The target is a VOC domain-containing protein, or possibly one domain of it: MKKIDHIGIAVKDIKVSNALFEKLLGIQPYKQEEVGSEDVLTSFFKTDTTKIELLAATNENSVIAKFLEKKGEGIHHIAFEVDNIEEEIKRLQNNGFEVLNEIPKKGADNKLVVFLHPKSTNGVLIELCQSIK

The starting binder is a nanobody: ELQLVESGGGLVQAGGSLTVSCAASGFTFDNYDMGWSRQAPGKERELVAAIFEDGDTLYADTVKGRFTISRDNAKNTLYLQMNSLKPEDTAMYYCAKQYNEGFYSRVYWGQGTQVTVSG

The predicted pose of the binder on its target:
């Protein structure tokens, strides 16, 4: 487990929240990307070594829409950079963490991603991410 | 109805080769990421190889250079070619289909095919 790669924040309105986080961080988002497989629009802000990702639903079936309905706006997940996602999966399973997807999937920002079940991590959705080349 | 049926397992000597297959039905095969996982007695299931919808592949470090994953979309069949087999490769091998359910993924597993490598 290396550094925190990003923190994902669920928001209702990407334009409103982009403006808010531009003021907060003193920078503009450097990229916006739609993850069609998850029905999520993501805005990316890069601080020094870590990113803030604002996550908005593109439709009512998105997991972000469901999160917003149940919990409102707020931190959705914390992602850690890993060098070898397969080895980290094994290490975490051996330490009693519940890995949600044993086969990594392609996520936003050209990453392979795996999630841990929040029940084993104090209710926090944890992502592991590895850069694709 | 979605089905994943593995076949081709068996007993093989160390250093030998074996191909296992997974016949898939009940979904549009070429639209999904697919993979192989294995479980040895007393161990957790571990990823062996994955092949993504776009054709990119991912291998566990323990099998890189020895195993090759491939898919034949015309036959709806996933393959795992295993070369230079070691006793440590002994396991039940499971075919897997992955699909998104938001940020969570679900993985459908087949029943598995046993590979036993005698040393």
């Amino acid at each position: 487990m290396k550094k925190i790669d990003h923190i994902g924040i669920a928001v209702k309105d990407i334009k409103v929240s982009n403006a808010l986080f531009e003021k907060l961080l003193g920078i503009q988002p450097y990229k916006q990307e739609e993850v069609g497989s998850e029905d999520v629009l993501t805005s990316f802000f890069k601080t020094d070594t870590t990113k803030i990702e604002l996550l908005a639903a593109t439709n009512e079936n998105s997991v972000i829409a469901k999160f917003l309905e149940k919990k409102g706006e707020g931190i959705h997940h914390i992602a850690f950079e890993v060098d070898n996602i397969e080895e980290e999966i094994k290490r975490l399973q051996n330490n009693g963490f519940e890995v949600l997807n044993e086969i990594p999937k392609k996520g936003a920002d050209n990453k392979l991603v795996v999630f841990l079940h929040p029940k084993s991590t104090n209710g926090v959705l944890i992502e592991l991410c590895q850069s694709i080349k | 109805e979605l089905q994943l049926v593995e076949s081709g397992g068996g007993l093989v000597q160390a250093g030998g080769s074996l191909t296992v297959s997974c016949a898939a039905s009940g979904f549009t095969f070429d639209n999904y990421d697919m993979g192989w996982s294995r479980q040895a007695p007393g161990k957790e299931r571990e990823l062996v190889a994955a092949i993504f919808e776009d054709g990119d592949t991912l291998y566990a470090d323990t099998v890189k250079g020895r195993f090759t994953i491939s898919r034949d979309n015309a036959k709806n069949t996933l393959y795992l070619q295993m070369n230079s087999l070691k006793p440590e490769d002994t396991a039940m091998y499971y075919c897997a289909k992955q699909y998104n359910e938001g940020f969570y993924s679900r993985v459908y597993w087949g029943q598995g095919t046993q590979v036993t490598v005698s040393g």

The site centers on target residues Leu100 to Lys106, a loop and strand that mix hydrophobic and charged side chains. The binder's CDR2 loop meets target Lys106 and Leu112, its framework meets target Glu102 to Pro104, and its CDR3 loop reaches target Ser37, Val63 and Leu100. Numbering is sequential along each chain, not by an antibody scheme.

All structures and outcomes here are computed predictions, not measurements. Each round starts from the best design so far.

Q: What comes of glutamate in place of Asp33 and tryptophan in place of Glu53 in the binder?

A: The modelled interface improves, and both swaps are kept. Neither old residue has a steady contact. Glu33 now lies against target Lys105, Trp53 covers target Val35 to Ser37, and both hydrogen-bond to the backbone of target Lys106. Greater reach and a broad ring plausibly outweigh two lost framework salt bridges, though neither swap can be credited alone.

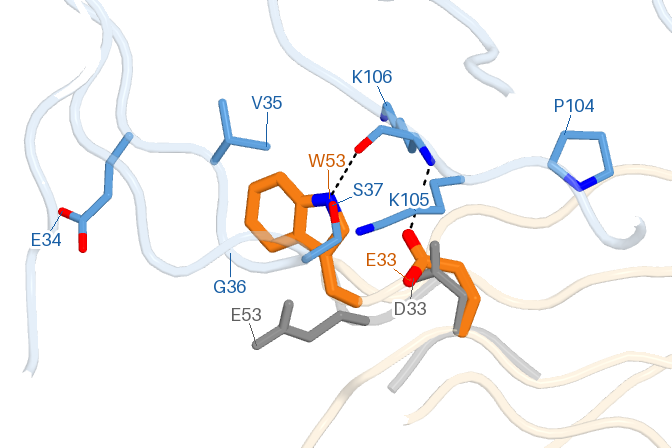
Positions 33 and 53 near target Val35 to Ser37, Lys105 and Lys106, with the old binder laid onto the new pose (old side chains gray, new orange, target blue). Each close-up shows one of several predicted models, with close polar atoms joined by dashes; the discussion ignores those that don't recur across predictions.

Q: What about phenylalanine in place of Tyr32 and proline in place of Trp53?

A: The pair is predicted to destabilize the complex greatly and is dropped. Phenylalanine lacks the hydroxyl with which Tyr32 presumably bonds to target Asp39. Proline gives up Trp53's packing on target Val35 to Ser37 and its hydrogen bond to the target backbone.

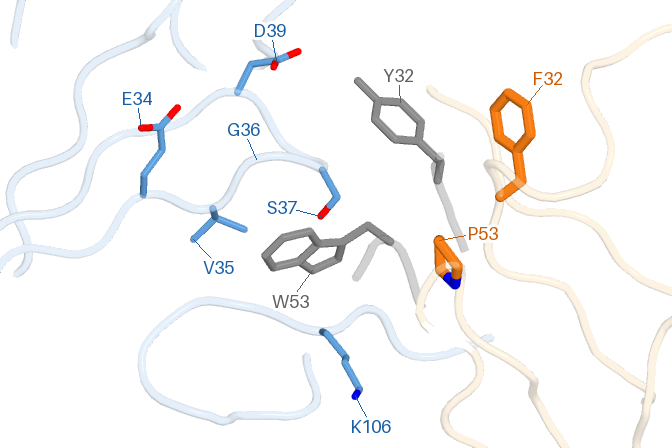
Phenylalanine at 32 and proline at 53, with target Val35 to Ser37, Asp39 and Lys106.

Q: How does the binder fare with aspartate in place of Phe103 and leucine in place of Val107?

A: These CDR3 swaps are predicted to stabilize the complex, and both carry forward. By now Phe103 sits against a lysine-rich target helix. Aspartate retains contact with that helix's Lys66 and Phe67 and forms a salt bridge with its Lys70, so negative charge seems to suit the spot. Leu107 touches target Asn101 and Ile103 as valine does, and its share of the gain is unknown.

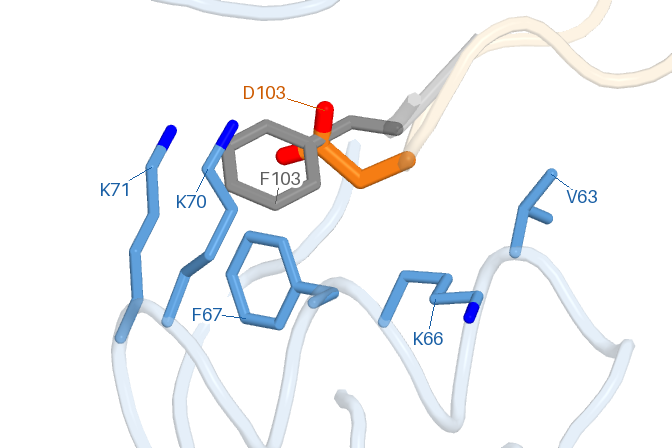
Aspartate in place of Phe103, beside target Lys66, Phe67 and Lys70.

Q: What follows from glycine in place of Tyr104 and arginine in place of Ser105?

A: The modelled interface deteriorates sharply. Glycine removes a ring that rests on target Leu100, Pro118 and Leu125, while bulky arginine replaces a small hydrogen-bond partner of target Lys105. The variant cannot be placed reliably, so lost packing and crowding are only inferences.

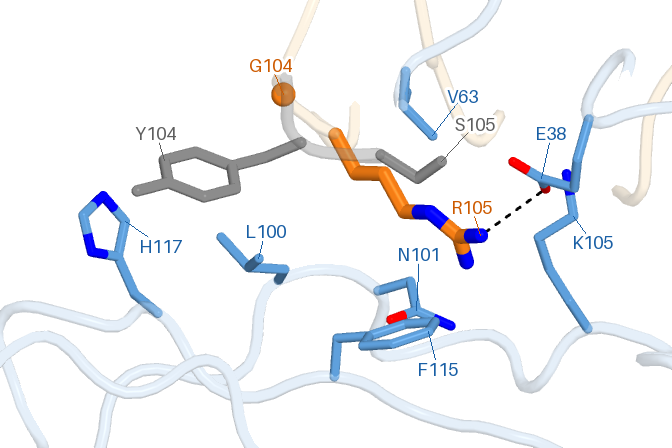
Glycine at 104 and arginine at 105, with target Leu100, Lys105 and Phe115.

Q: And proline in place of Asp56, with serine in place of Tyr104?

A: This round is predicted to destabilize the complex severely, and no dependable pose emerges. Proline cannot make Asp56's salt bridge to target Lys106, and serine is probably too small and polar for the hydrophobic patch around target Leu100.

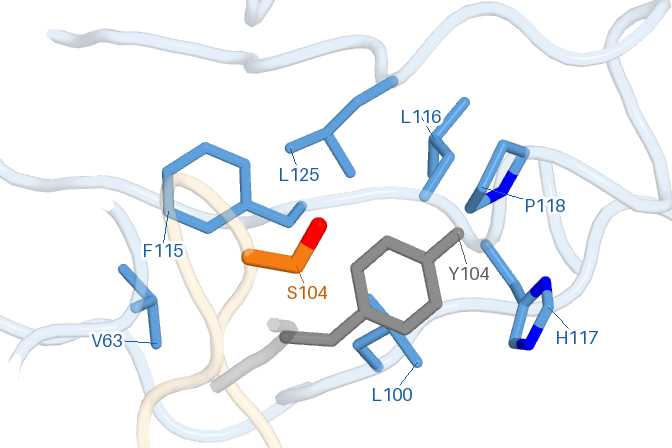
Serine in place of Tyr104, overlaid on the earlier pose near target Leu100, Pro118 and Leu125.

Q: What is the effect of threonine in place of Trp53 and isoleucine in place of Leu107?

A: The modelled interface deteriorates greatly. Isoleucine, which branches nearer the backbone, keeps target Asn101 but loses Ile103, and binder Glu33 loses its contacts too. Thr53 has no steady partner, but Trp53 only grazes the target at this stage, so its contacts explain little.

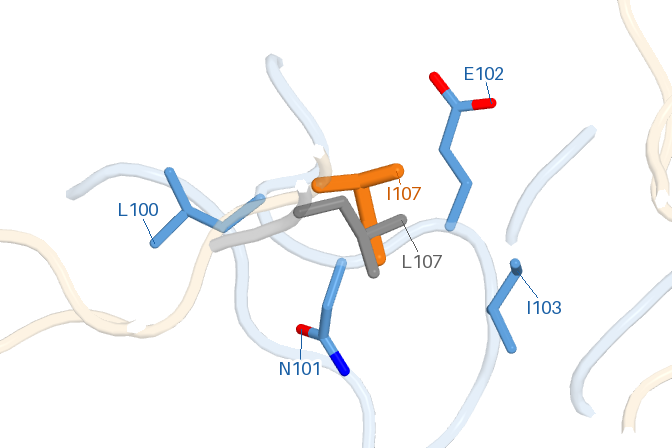
Isoleucine in place of Leu107, along target Leu100 to Ile103.

Q: What happens with tryptophan in place of Glu33 and methionine in place of Phe52?

A: A large destabilization is predicted, leaving the binder's placement uncertain. Glu33 and Phe52 both sit against the target strand at Lys105 and Lys106. Tryptophan may crowd that basic strand, and flexible methionine may cover it less well than a flat ring.

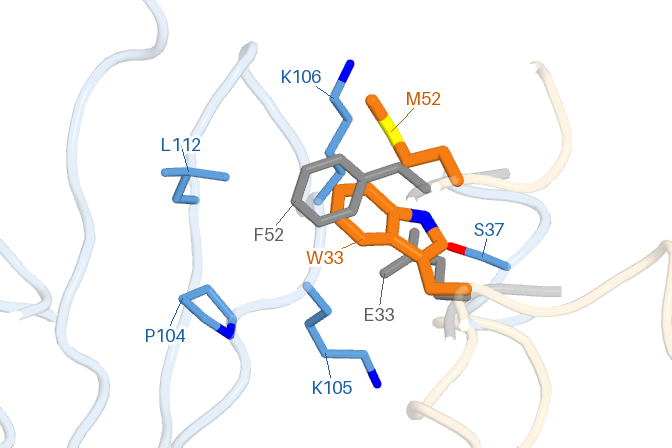
Tryptophan at 33 and methionine at 52, overlaid on the earlier pose near target Lys105, Lys106 and Leu112.

Q: How about aspartate in place of Trp53 and glutamine in place of Leu107?

A: The modelled interface deteriorates steeply. Yet Gln107 still packs against the target loop and adds hydrogen bonds to its backbone at Leu100, Glu102 and Ile103. Asp53 finds no partner, and binder Glu33 loses its packing on target Lys105. These mixed changes do not explain so large a drop.

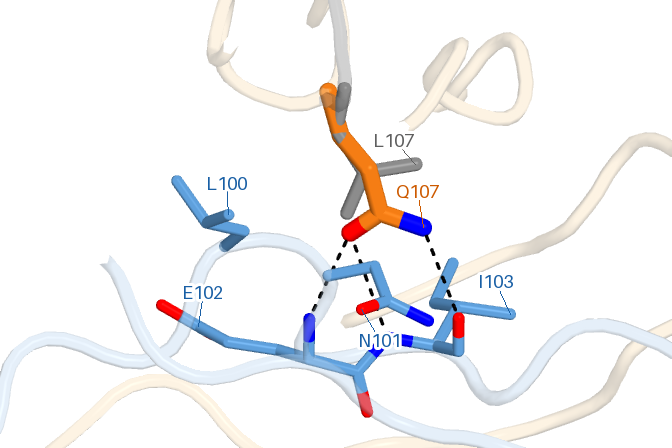
Glutamine in place of Leu107, along target Leu100 to Ile103.

Q: What do phenylalanine in place of Asp103 and lysine in place of Arg106 do?

A: Together they are predicted to destabilize the complex greatly. Phenylalanine cannot form the salt bridge to target Lys70, and lysine, though still positive, may not reproduce arginine's fit against target Glu98 and Leu100. Without a trustworthy pose, both explanations are tentative.

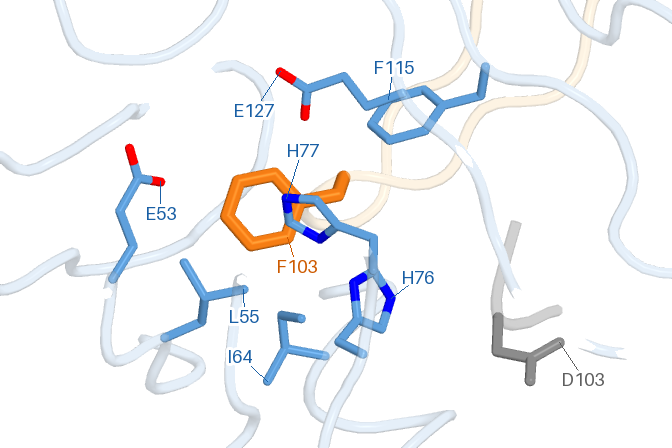
Phenylalanine in place of Asp103, overlaid on the earlier pose near target Leu55, His76, His77 and Phe115.

Q: What results from tyrosine in place of Asp103 and alanine in place of Ser105?

A: The modelled interface deteriorates. Tyr103 gains hydrogen bonds to target Lys71 and His76 but lacks the salt bridge to Lys70. Ala105 trades a hydrogen bond to target Lys105 for packing. The lost polar contacts may be worth more than their replacements.

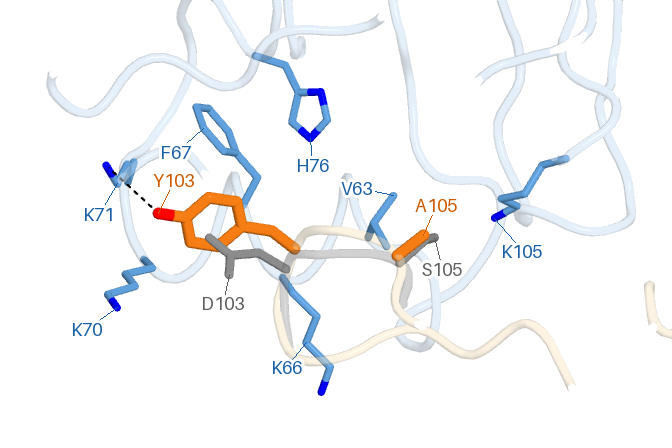
Tyrosine at 103 and alanine at 105, with target Lys70, Lys71, His76 and Lys105.

Q: What if the binder has lysine in place of Ala50 and arginine in place of Ser105?

A: The complex is predicted to be strongly destabilized, with no reliable arrangement of the chains. Ala50 just brushes target Ile103, and Ser105 bonds to target Lys105. Long, positive side chains may lack room here or be repelled by that lysine.

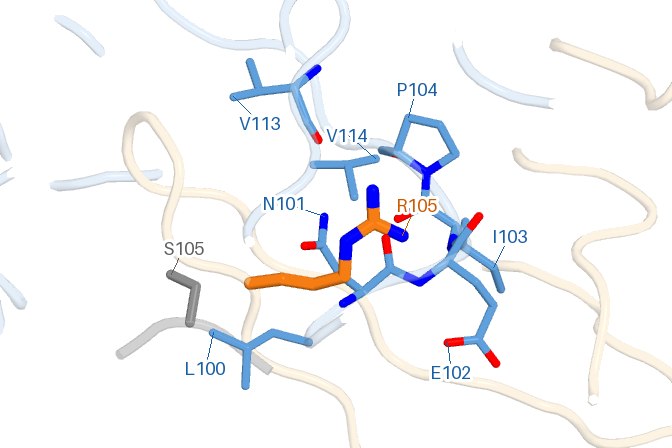
Arginine in place of Ser105, overlaid on the earlier pose near target Leu100 to Pro104.

Q: What comes of serine in place of Thr28 and lysine in place of Phe29?

A: The modelled interface improves greatly, and both CDR1 swaps join the best design so far. Where Phe29 has no lasting contact, Lys29 forms a salt bridge with target Asp39 and a hydrogen bond to the backbone of target Gly36. Position 28 stays out of contact, so a positive charge beside this acidic loop is the likelier cause, although it is not tested alone.

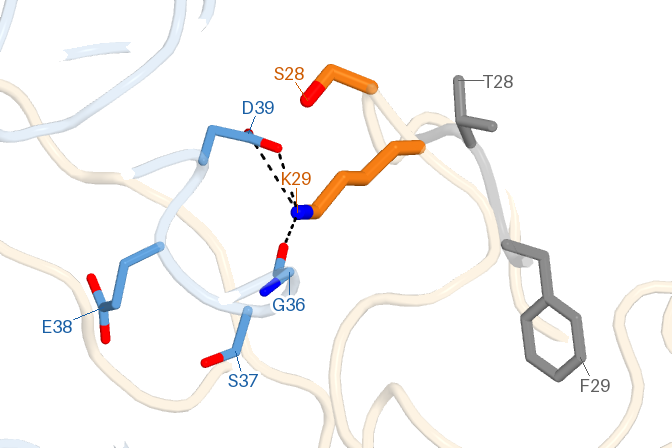
Serine at 28 and lysine at 29 near target Gly36 to Asp39, with the old binder laid onto the new pose.

Q: What about arginine in place of both Asn31 and Tyr32?

A: The modelled interface is essentially unchanged, and neither swap is kept. Arg31 makes no steady contact. Arg32 bonds to the backbone of target Ser37 and pairs with Asp39, but binder Lys29 loses its own bridge to that aspartate. One salt bridge appears simply to replace another.

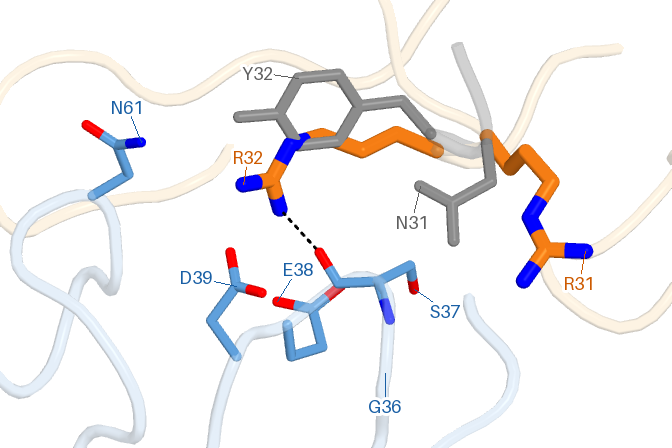
Arginines at 31 and 32, with target Gly36 to Asp39.

Q: How does the binder fare with valine in place of Gly35 and glutamate in place of Asp103?

A: The swaps are predicted to destabilize the complex. Locally both add contacts: Val35 rests on target Ile103, and Glu103 pairs with target Lys71 as well as Lys70. However, binder Arg45 loses its bridge to target Glu102, and binder Leu107 its backbone bond to target Leu100. The larger side chains may disturb the wider fit.

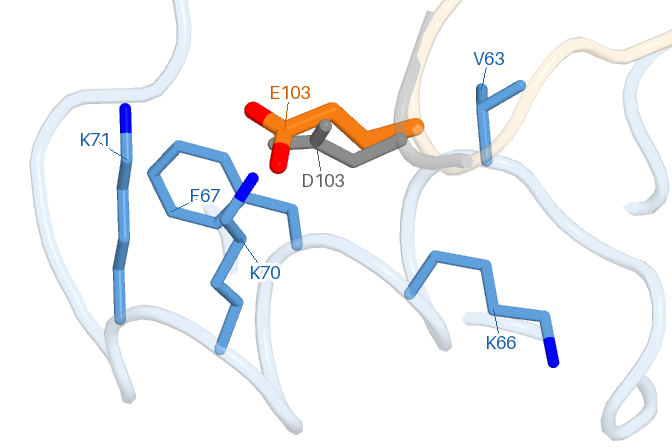
Glutamate in place of Asp103, beside target Lys66, Phe67, Lys70 and Lys71.

Q: What happens with phenylalanine in place of Lys29 and valine in place of Leu107?

A: The modelled interface deteriorates severely, and the pose becomes uncertain. Phenylalanine cannot make lysine's polar contacts with target Gly36 and Asp39, and valine may reach less of the target loop around Ile103. Both residues occur in the starting design, so their effect may depend on the other swaps.

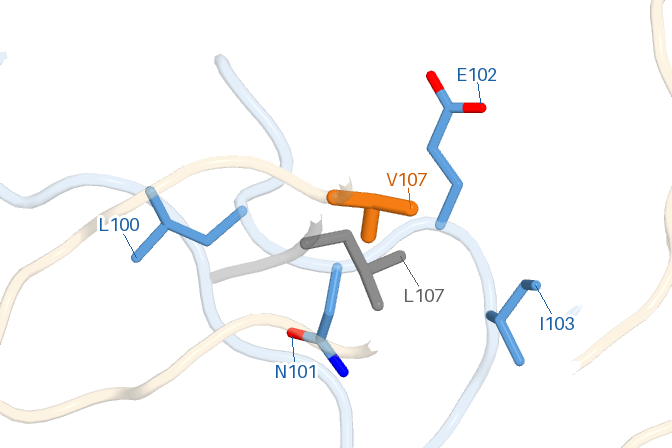
Valine in place of Leu107, with target Leu100 to Ile103.

Q: What follows from valine in place of Leu58 and histidine in place of Leu107?

A: This pair is predicted to destabilize the complex and is set aside. The shorter Val58 no longer reaches target Leu112. His107 keeps the backbone bond to target Leu100 but loses contact with target Glu102. Either loss of packing could contribute.

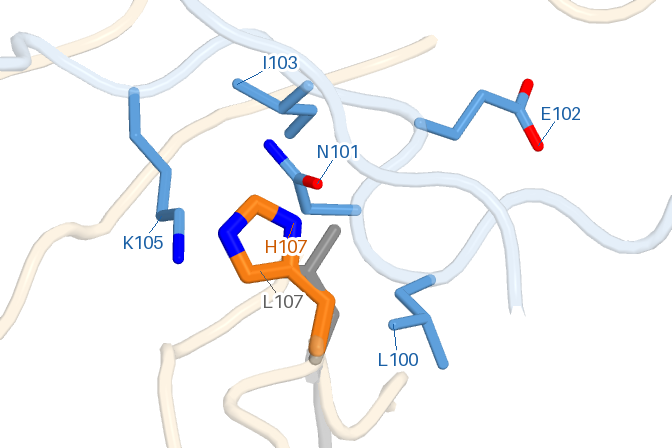
Histidine in place of Leu107, with target Leu100 to Ile103 and Lys105.

The best design overall comes from round 12. It carries Ser28, Lys29, Glu33, Trp53, Asp103 and Leu107, and its modelled interface is confidently placed and greatly improved over the start.

Its sequence is: ELQLVESGGGLVQAGGSLTVSCAASGFSKDNYEMGWSRQAPGKERELVAAIFWDGDTLYADTVKGRFTISRDNAKNTLYLQMNSLKPEDTAMYYCAKQYNEGDYSRLYWGQGTQVTVSG

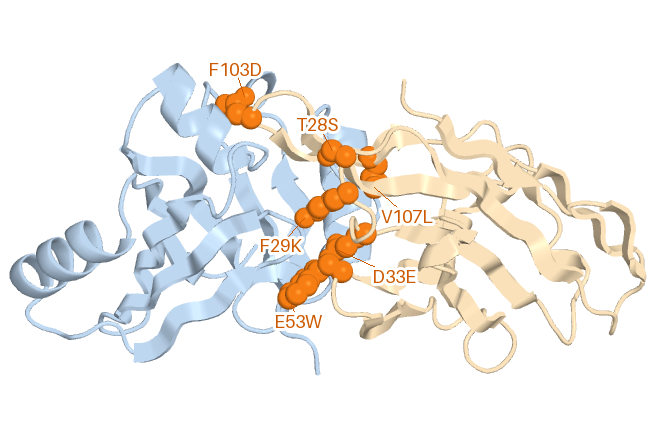
The whole final complex, with the target pale blue, the binder pale orange and side chains that differ from the start as orange spheres.

The predictions favor a binder that matches this target's charges patch by patch. Binder Lys29, Arg45 and Arg106 meet target Asp39, Glu102 and Glu98, respectively. Binder Asp103 meets target Lys70, and acidic side chains at binder positions 33, 54 and 56 face target Lys105 and Lys106.

Between these charges, the predictions favor aromatic and hydrophobic packing: Trp53 on target Gly36 and Ser37, Phe52 and Leu58 on target Leu112, Tyr104 on target Leu100 and Pro118, and Leu107 along target Asn101 to Ile103.

Because the swaps come in pairs, the warnings are provisional. The predictions disfavor long, positive side chains at binder positions 50 and 105, small ones at 53 and 104, and replacements for Asp103 or Leu107, even when these add local contacts.